# Side-chain swaps in a minibinder against an FCD domain protein

The starting design is a helical minibinder of 69 residues that lays its first helix against the target, an FCD domain protein.

Target sequence: MIELSAHPKPNPDIAKPMVREDLEVATAIMTYAIRKNLAGFHFSGIRIPAIIQAWVPGNDLPDVESFATEVAIFQEHLHERIVALAHNQRMVREIWSLNAKTRRFRECELRKPEAARDVLDKMAALVNALFNRNEELCSTILFQCTERHFGLLVEIASAETPTKGPRTRSHVVPRHGAHIKRR

Starting design: SNDFAFQILYILTQASKGVYKESFEALQALNRKGLSSKDYKMQLKVLYEAAKRPDPEMAEIIKREIERQ

The binder's Phe6 sits among the target's Ile52, Trp55, Met123 and Ala124, and its Leu9 meets the target's Phe43, Ile48 and Phe74. Ahead of the helix, binder Asn2 hydrogen-bonds to target Asn128; farther along, binder Leu12 and Ser16 reach the target loop carrying Phe43 and Ser44.

All structures and binding outcomes here come from computation, not from measurement. Each trial modifies the baseline, the best design so far, and is compared with it.

## Trial 1: Phe6→Tyr

Under Phe6→Tyr, predicted binding is far worse. The original ring lies in a largely nonpolar pocket lined by the target's Ile52, Trp55, Met123 and Ala124, and the variant finds no reliable placement. The added hydroxyl probably lacks either room or a hydrogen-bonding partner there.

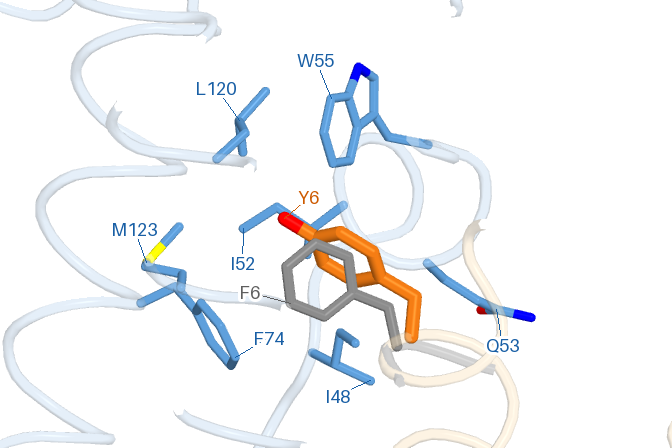
Phe6→Tyr overlaid on the earlier design's pose, with the old side chain gray, the new one orange, and target residues including Ile52, Trp55 and Met123 blue. Here and below, any dashes link polar atoms that lie close in one sampled model; a bond that most other predictions lack is treated as absent in the text.

## Trial 2: Asn2→Asp

Asn2→Asp is a large predicted regression from the baseline. In the binder's opening loop, Asn2 rests on the target's Ala124 and Ala125 and hydrogen-bonds to its Asn128; with aspartate, the complex cannot be modelled convincingly. The shape is nearly the same, so I suspect the new charge or the lost amide donor.

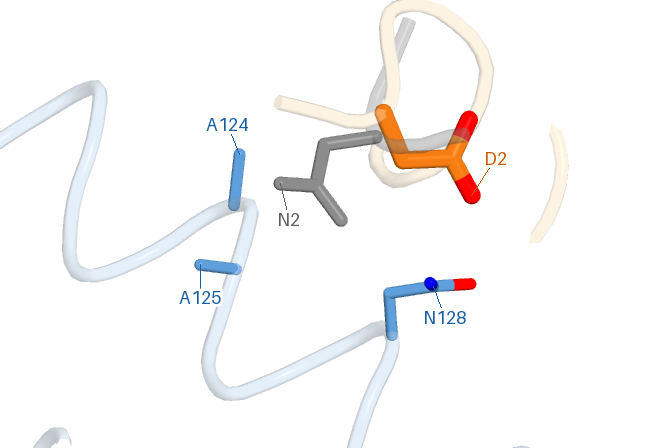
Asn2→Asp overlaid on the earlier design's pose, beside target Ala124, Ala125 and Asn128.

## Trial 3: Phe6→His

Phe6→His leaves the binder much less sticky in the prediction. Once more, no dependable arrangement replaces the phenyl ring's fit against the target's Ile52 and Trp55. Histidine is smaller and tyrosine larger, but both add polarity, which suggests that this pocket prefers plain hydrocarbon.

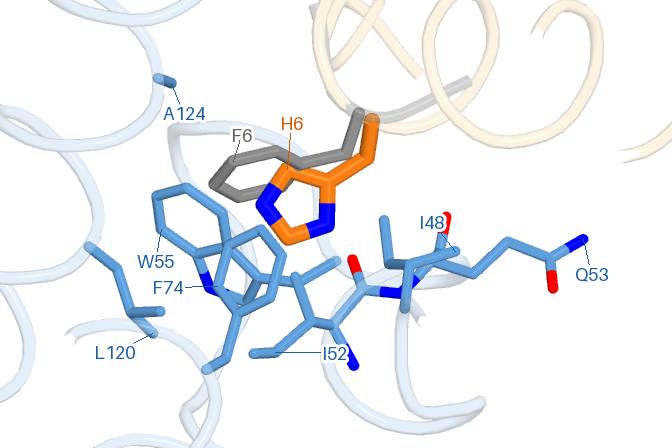
Phe6→His overlaid on the earlier design's pose, among target Ile48, Ile52, Trp55 and Ala124.

## Trial 4: Asp3→Phe

For Asp3→Phe, the computed verdict is a gain. The aspartate in the binder's opening loop only grazes the target's Val56 and Pro57, whereas phenylalanine settles against both. A nonpolar ring plausibly covers these two side chains better than a carboxylate that prefers water. Phe3 enters the baseline.

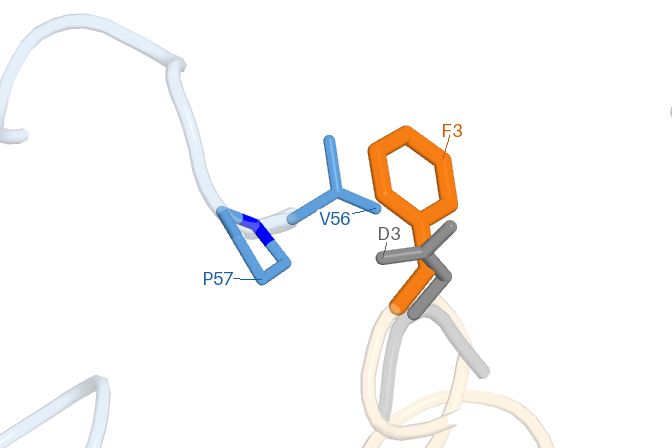
Asp3→Phe beside target Val56 and Pro57.

## Trial 5: Asn31→Gln

With Asn31→Gln, predicted affinity falls below the baseline's. The position lies in the binder's second helix, and neither amide makes lasting contact with the target. Elsewhere, binder Met42 comes off target Phe131, but nothing local explains the result. Asn31 stays.

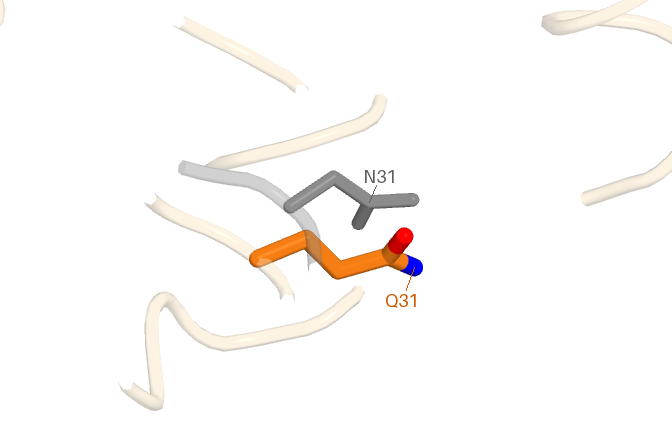
Asn31→Gln, with no target residue close enough to draw.

## Trial 6: Leu12→Tyr and Ser16→Asp

Under Leu12→Tyr and Ser16→Asp together, predicted binding is far better. Both lie on the binder's first helix. In the baseline, Leu12 touches only the target's Phe131; tyrosine spans that ring and Phe43 and hydrogen-bonds to target Ser44. Asp16 keeps the serine's contact with Ser44 and adds a hydrogen bond to the backbone of target Gly45. Binder Leu9 also picks up Phe131.

The pair seems well matched to a loop offering both an aromatic surface and polar groups, though this trial cannot divide the credit. Both swaps carry forward.

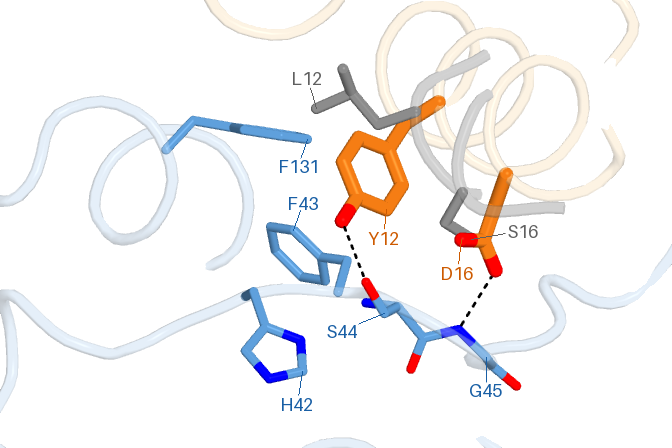
Leu12→Tyr and Ser16→Asp near target Phe43, Ser44, Gly45 and Phe131.

## Trial 7: Tyr12→Lys

Tyr12→Lys is a step back in modelled binding. Lysine still reaches the target's Phe131 but gives up Phe43 and the hydrogen bond to Ser44. The binder shifts, and its Thr13, Asp16 and Met42 lose their respective links to target Ile46, Gly45 and Asn132. A flexible, charged chain apparently cannot brace this region as the ring does.

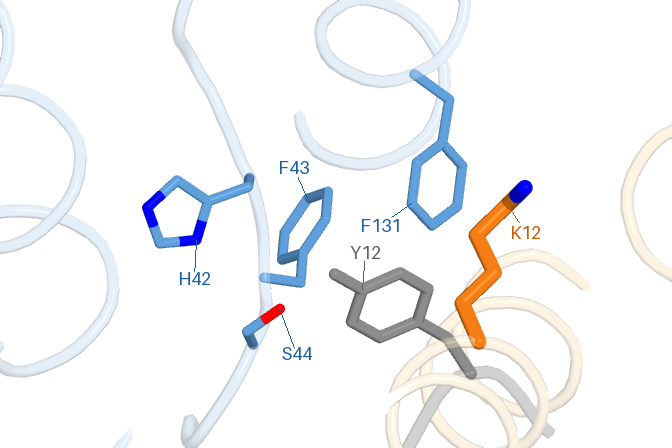
Tyr12→Lys near target Phe43, Ser44 and Phe131.

## Trial 8: Asn31→Gln

Asn31→Gln, now in the presence of Tyr12 and Asp16, is predicted to make the binder stickier. Position 31 still has no persistent contact with the target. Binder Ala5 gains target Val127, while binder Gln7 loses its hydrogen bonds to the backbone of target Gln53 and Trp55. Gln31 joins the baseline, but since the same swap lost earlier and the contacts explain neither result, I would draw no rule from it.

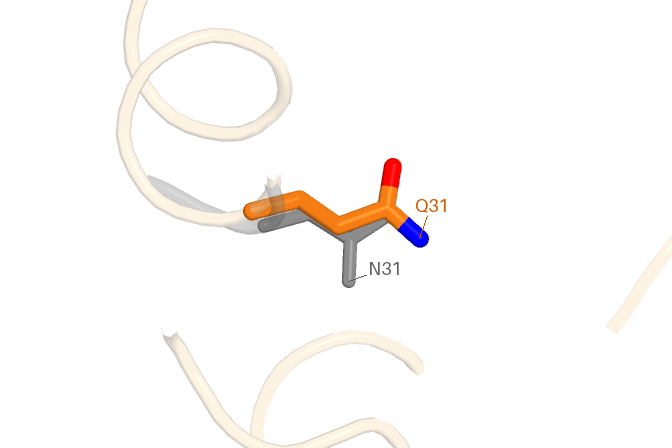
Asn31→Gln, with no target residue within drawing range.

## Trial 9: Leu9→Ala

The computed verdict on Leu9→Ala is a heavy loss. Leucine extends from the first helix to the target's Phe43, Ile48, Phe74 and Val127; alanine touches only Phe43 and Phe131, probably leaving a hollow in the interface.

The neighbours rearrange too. Binder Phe6 trades target Ile48 and Leu120 for Val127, and binder Tyr12 leaves target Phe43. Binder Gln7 regains its two hydrogen bonds, which evidently do not compensate.

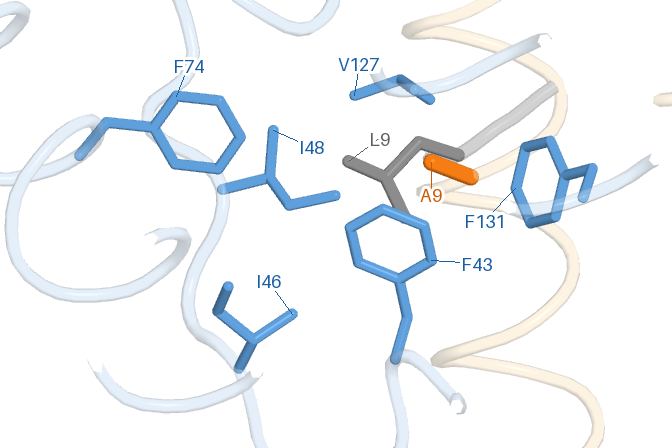
Leu9→Ala among target Phe43, Ile48, Phe74, Val127 and Phe131.

## Trial 10: Thr13→Ser

With Thr13→Ser, predicted affinity drops sharply. Either side chain only brushes the target's Ile46, so the direct contact says little. However, binder Tyr12 loses target Phe43 and its hydrogen bond to Ser44, and binder Asn2 keeps only a packing contact with target Asn128. Threonine's methyl group may help seat the helix so that these interactions can form.

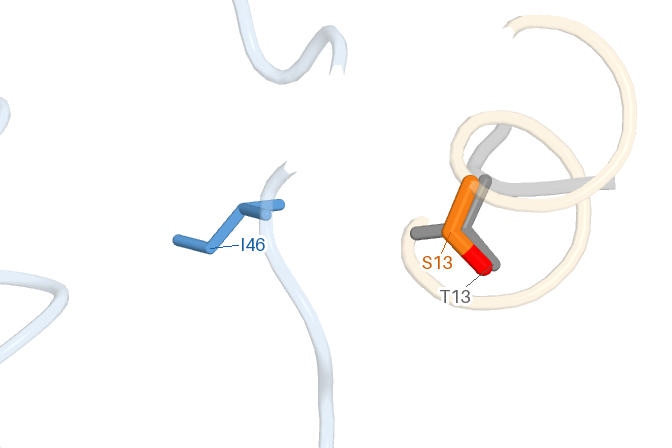
Thr13→Ser beside target Ile46.

## Trial 11: Tyr12→Leu

Under Tyr12→Leu, binding is expected to be worse. Leucine retains the target's Phe131 but loses Phe43 and the Ser44 hydrogen bond, just as lysine does. Because binder Asp16 remains, this reversion shows that tyrosine makes its own contribution, presumably through its ring and hydroxyl. What Asp16 adds is still untested.

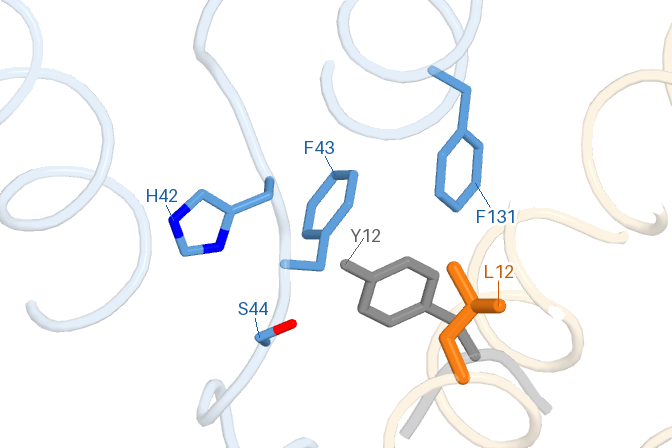
Tyr12→Leu near target Phe43, Ser44 and Phe131.

## Trial 12: Ile8→Pro

Ile8→Pro is a major predicted setback. Isoleucine leans on the target's Phe131, and the proline variant yields no trustworthy complex. Proline lacks the backbone NH that a helix needs, so it probably distorts the segment between binder Phe6 and Leu9. That may tell us more about the helix than about isoleucine.

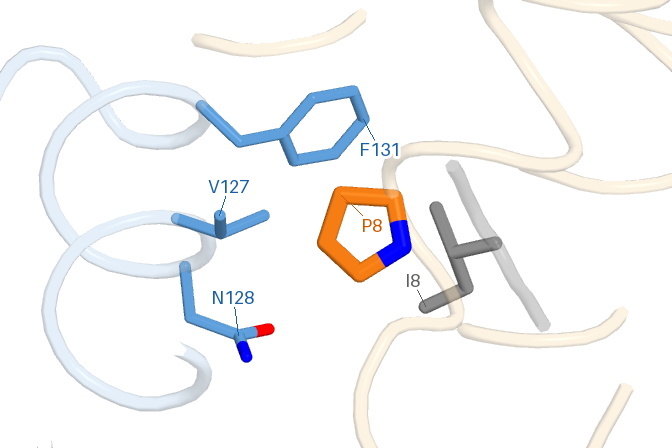
Ile8→Pro near target Val127, Asn128 and Phe131.

## Trial 13: Asn2→Ala and Thr13→Ser

Asn2→Ala with Thr13→Ser makes the modelled binder far less sticky. Ala2 touches the target's Ala124 and Asn128, but loses Ala125 and the side-chain hydrogen bond. Ser13 skims target Ile46 as threonine does, and binder Tyr12 again lets go of target Phe43 and Ser44. Serine alone already gives a large loss, so the cost of alanine cannot be separated out.

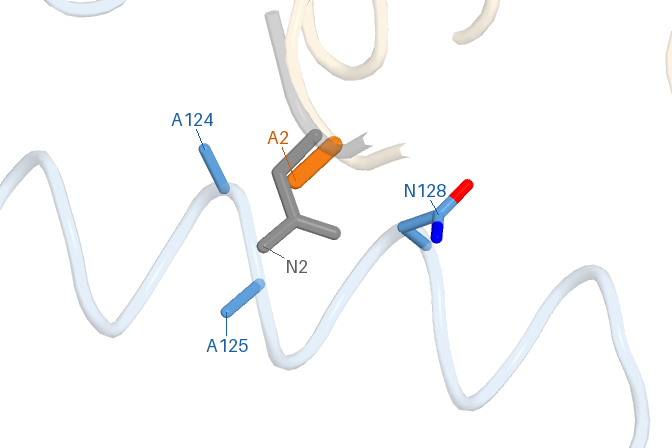
Asn2→Ala beside target Ala124, Ala125 and Asn128.

## Trial 14: Phe3→Lys

For Phe3→Lys, the prediction is a loss. Lysine holds the target's Val56 but not Pro57. Binder Ala5 slips off target Val127 and binder Phe6 off target Ile48 and Leu120, although the binder's Gln7 recovers its hydrogen bonds and its Thr13 meets target Ile48. With both aspartate and lysine trailing phenylalanine, this patch appears to dislike charge of either sign.

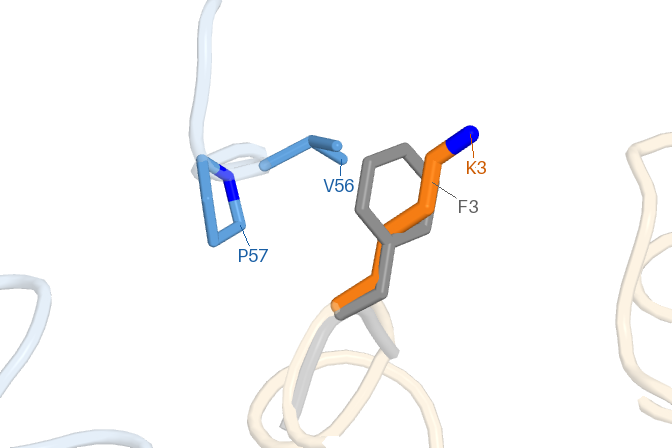
Phe3→Lys beside target Val56 and Pro57.

## Trial 15: Tyr40→Phe

With Tyr40→Phe, predicted affinity roughly matches the baseline's. Neither ring, in the binder's third helix, engages the target consistently, so the hydroxyl has no evident job at the interface. The baseline keeps Tyr40.

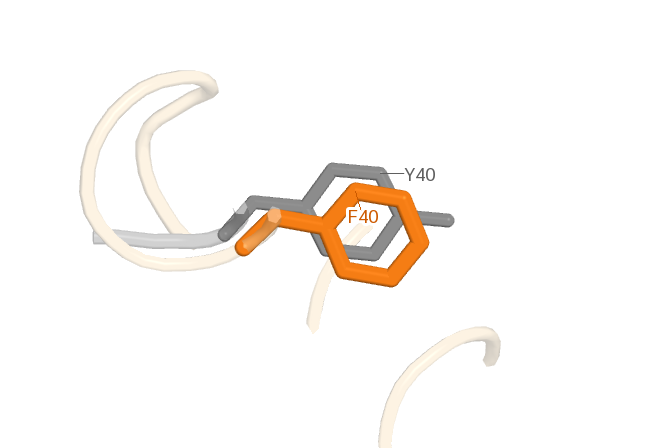
Tyr40→Phe, with no target residue near enough to show.

## Trial 16: Phe3→Ile

Under Phe3→Ile, modelled binding is essentially unaffected. Isoleucine covers the target's Pro57 but not Val56. Next door, binder Asn2 leaves target Ala124 and Ala125, and instead packs against target Asn128 and adds a backbone hydrogen bond to it. Position 3 thus seems to need nonpolar bulk more than an aromatic ring. Phe3 stays in the baseline.

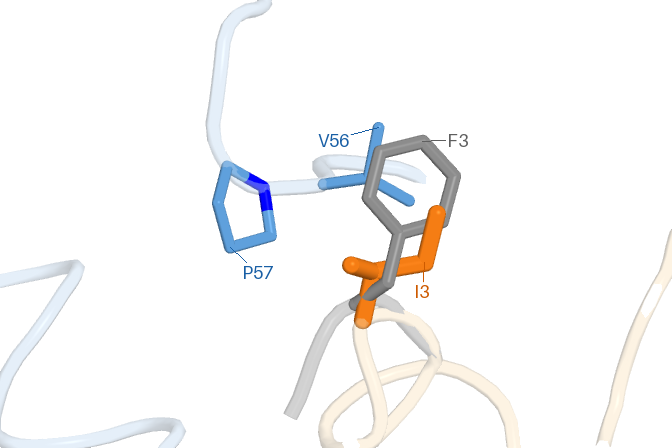
Phe3→Ile beside target Val56 and Pro57.

## Trial 17: Ala5→Val

Ala5→Val falls far short of the baseline in predicted binding. Alanine, early in the first helix, fits against the target's Ala124 and Val127; valine keeps both and adds Asn128 and Phe131. Yet binder Asn2 loses target Ala124, and binder Phe6 loses target Ile48 and Leu120, while the hydrogen bonds of binder Gln7 return. My reading is that the branched side chain wedges the two helices apart and unseats Phe6.

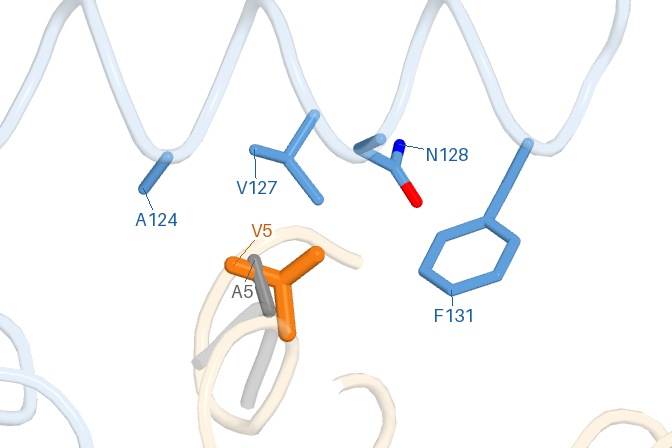
Ala5→Val against target Ala124, Val127, Asn128 and Phe131.

## Trial 18: Leu9→Ala and Phe24→Tyr

Leu9→Ala with Phe24→Tyr is predicted to loosen the binder's grip greatly. Ala9 again touches only the target's Phe43 and Phe131, giving up Ile48, Phe74 and Val127, and the binder's Phe6, Gln7 and Tyr12 rearrange as they do with that swap alone. Position 24, in the second helix, stays clear of sustained target contact with either ring. The missing leucine is enough to account for the loss, leaving Tyr24's effect unknown.

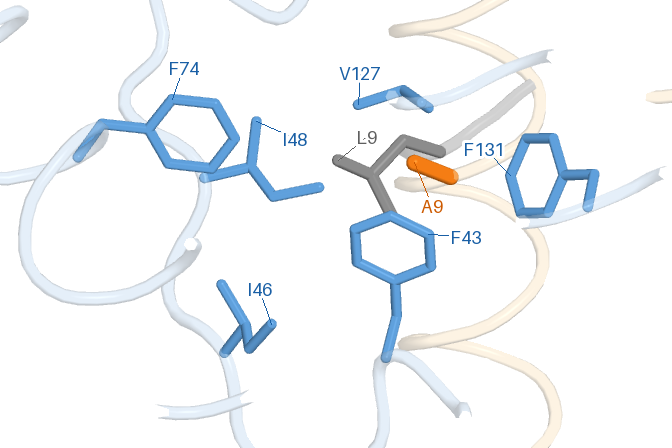
Leu9→Ala surrounded by target Phe43, Ile48, Phe74, Val127 and Phe131.

## The final design

The best design is the baseline set in trial 8, carrying Asp3→Phe, Leu12→Tyr, Ser16→Asp and Asn31→Gln. It is predicted to bind far better than the start, with a confidently modelled interface.

Final design: SNFFAFQILYIYTQADKGVYKESFEALQALQRKGLSSKDYKMQLKVLYEAAKRPDPEMAEIIKREIERQ

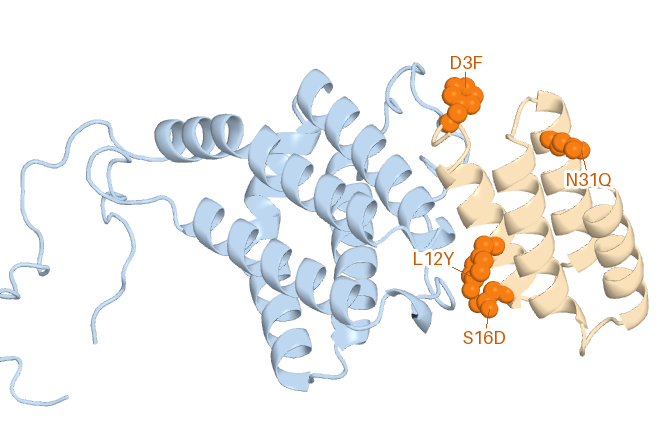
The whole final complex, with the target pale blue, the binder pale orange and the side chains that differ from the start as orange spheres.

## What this target wants from a binder

The predictions favor an unbroken first helix with a nonpolar core. Binder Phe6 fills the pocket formed by the target's Ile48, Ile52, Trp55, Leu120, Met123 and Ala124, and binder Leu9 reaches the target's Phe43, Ile48, Phe74 and Val127. Position 5 does better with alanine than with valine, and binder Ile8 lies against target Phe131.

At one end, they favor a neutral amide at binder position 2 for target Asn128, and phenylalanine or isoleucine at position 3 over target Pro57. At the other, they favor Tyr12 bridging the target's Phe43, Phe131 and Ser44, with threonine beside it at 13. Binder Asp16 hydrogen-bonds to target Ser44 and Gly45, though its separate value, like the role of Gln31, is unresolved.

On the binder, the predictions argue against polar rings at 6, aspartate at 2, charge at 3, lysine or leucine at 12, proline at 8, extra bulk at 5, and trimming 9 or 13. Added contacts are no guarantee: several variants with weaker predicted binding regain the Gln7 hydrogen bonds while Phe6 loses part of its pocket.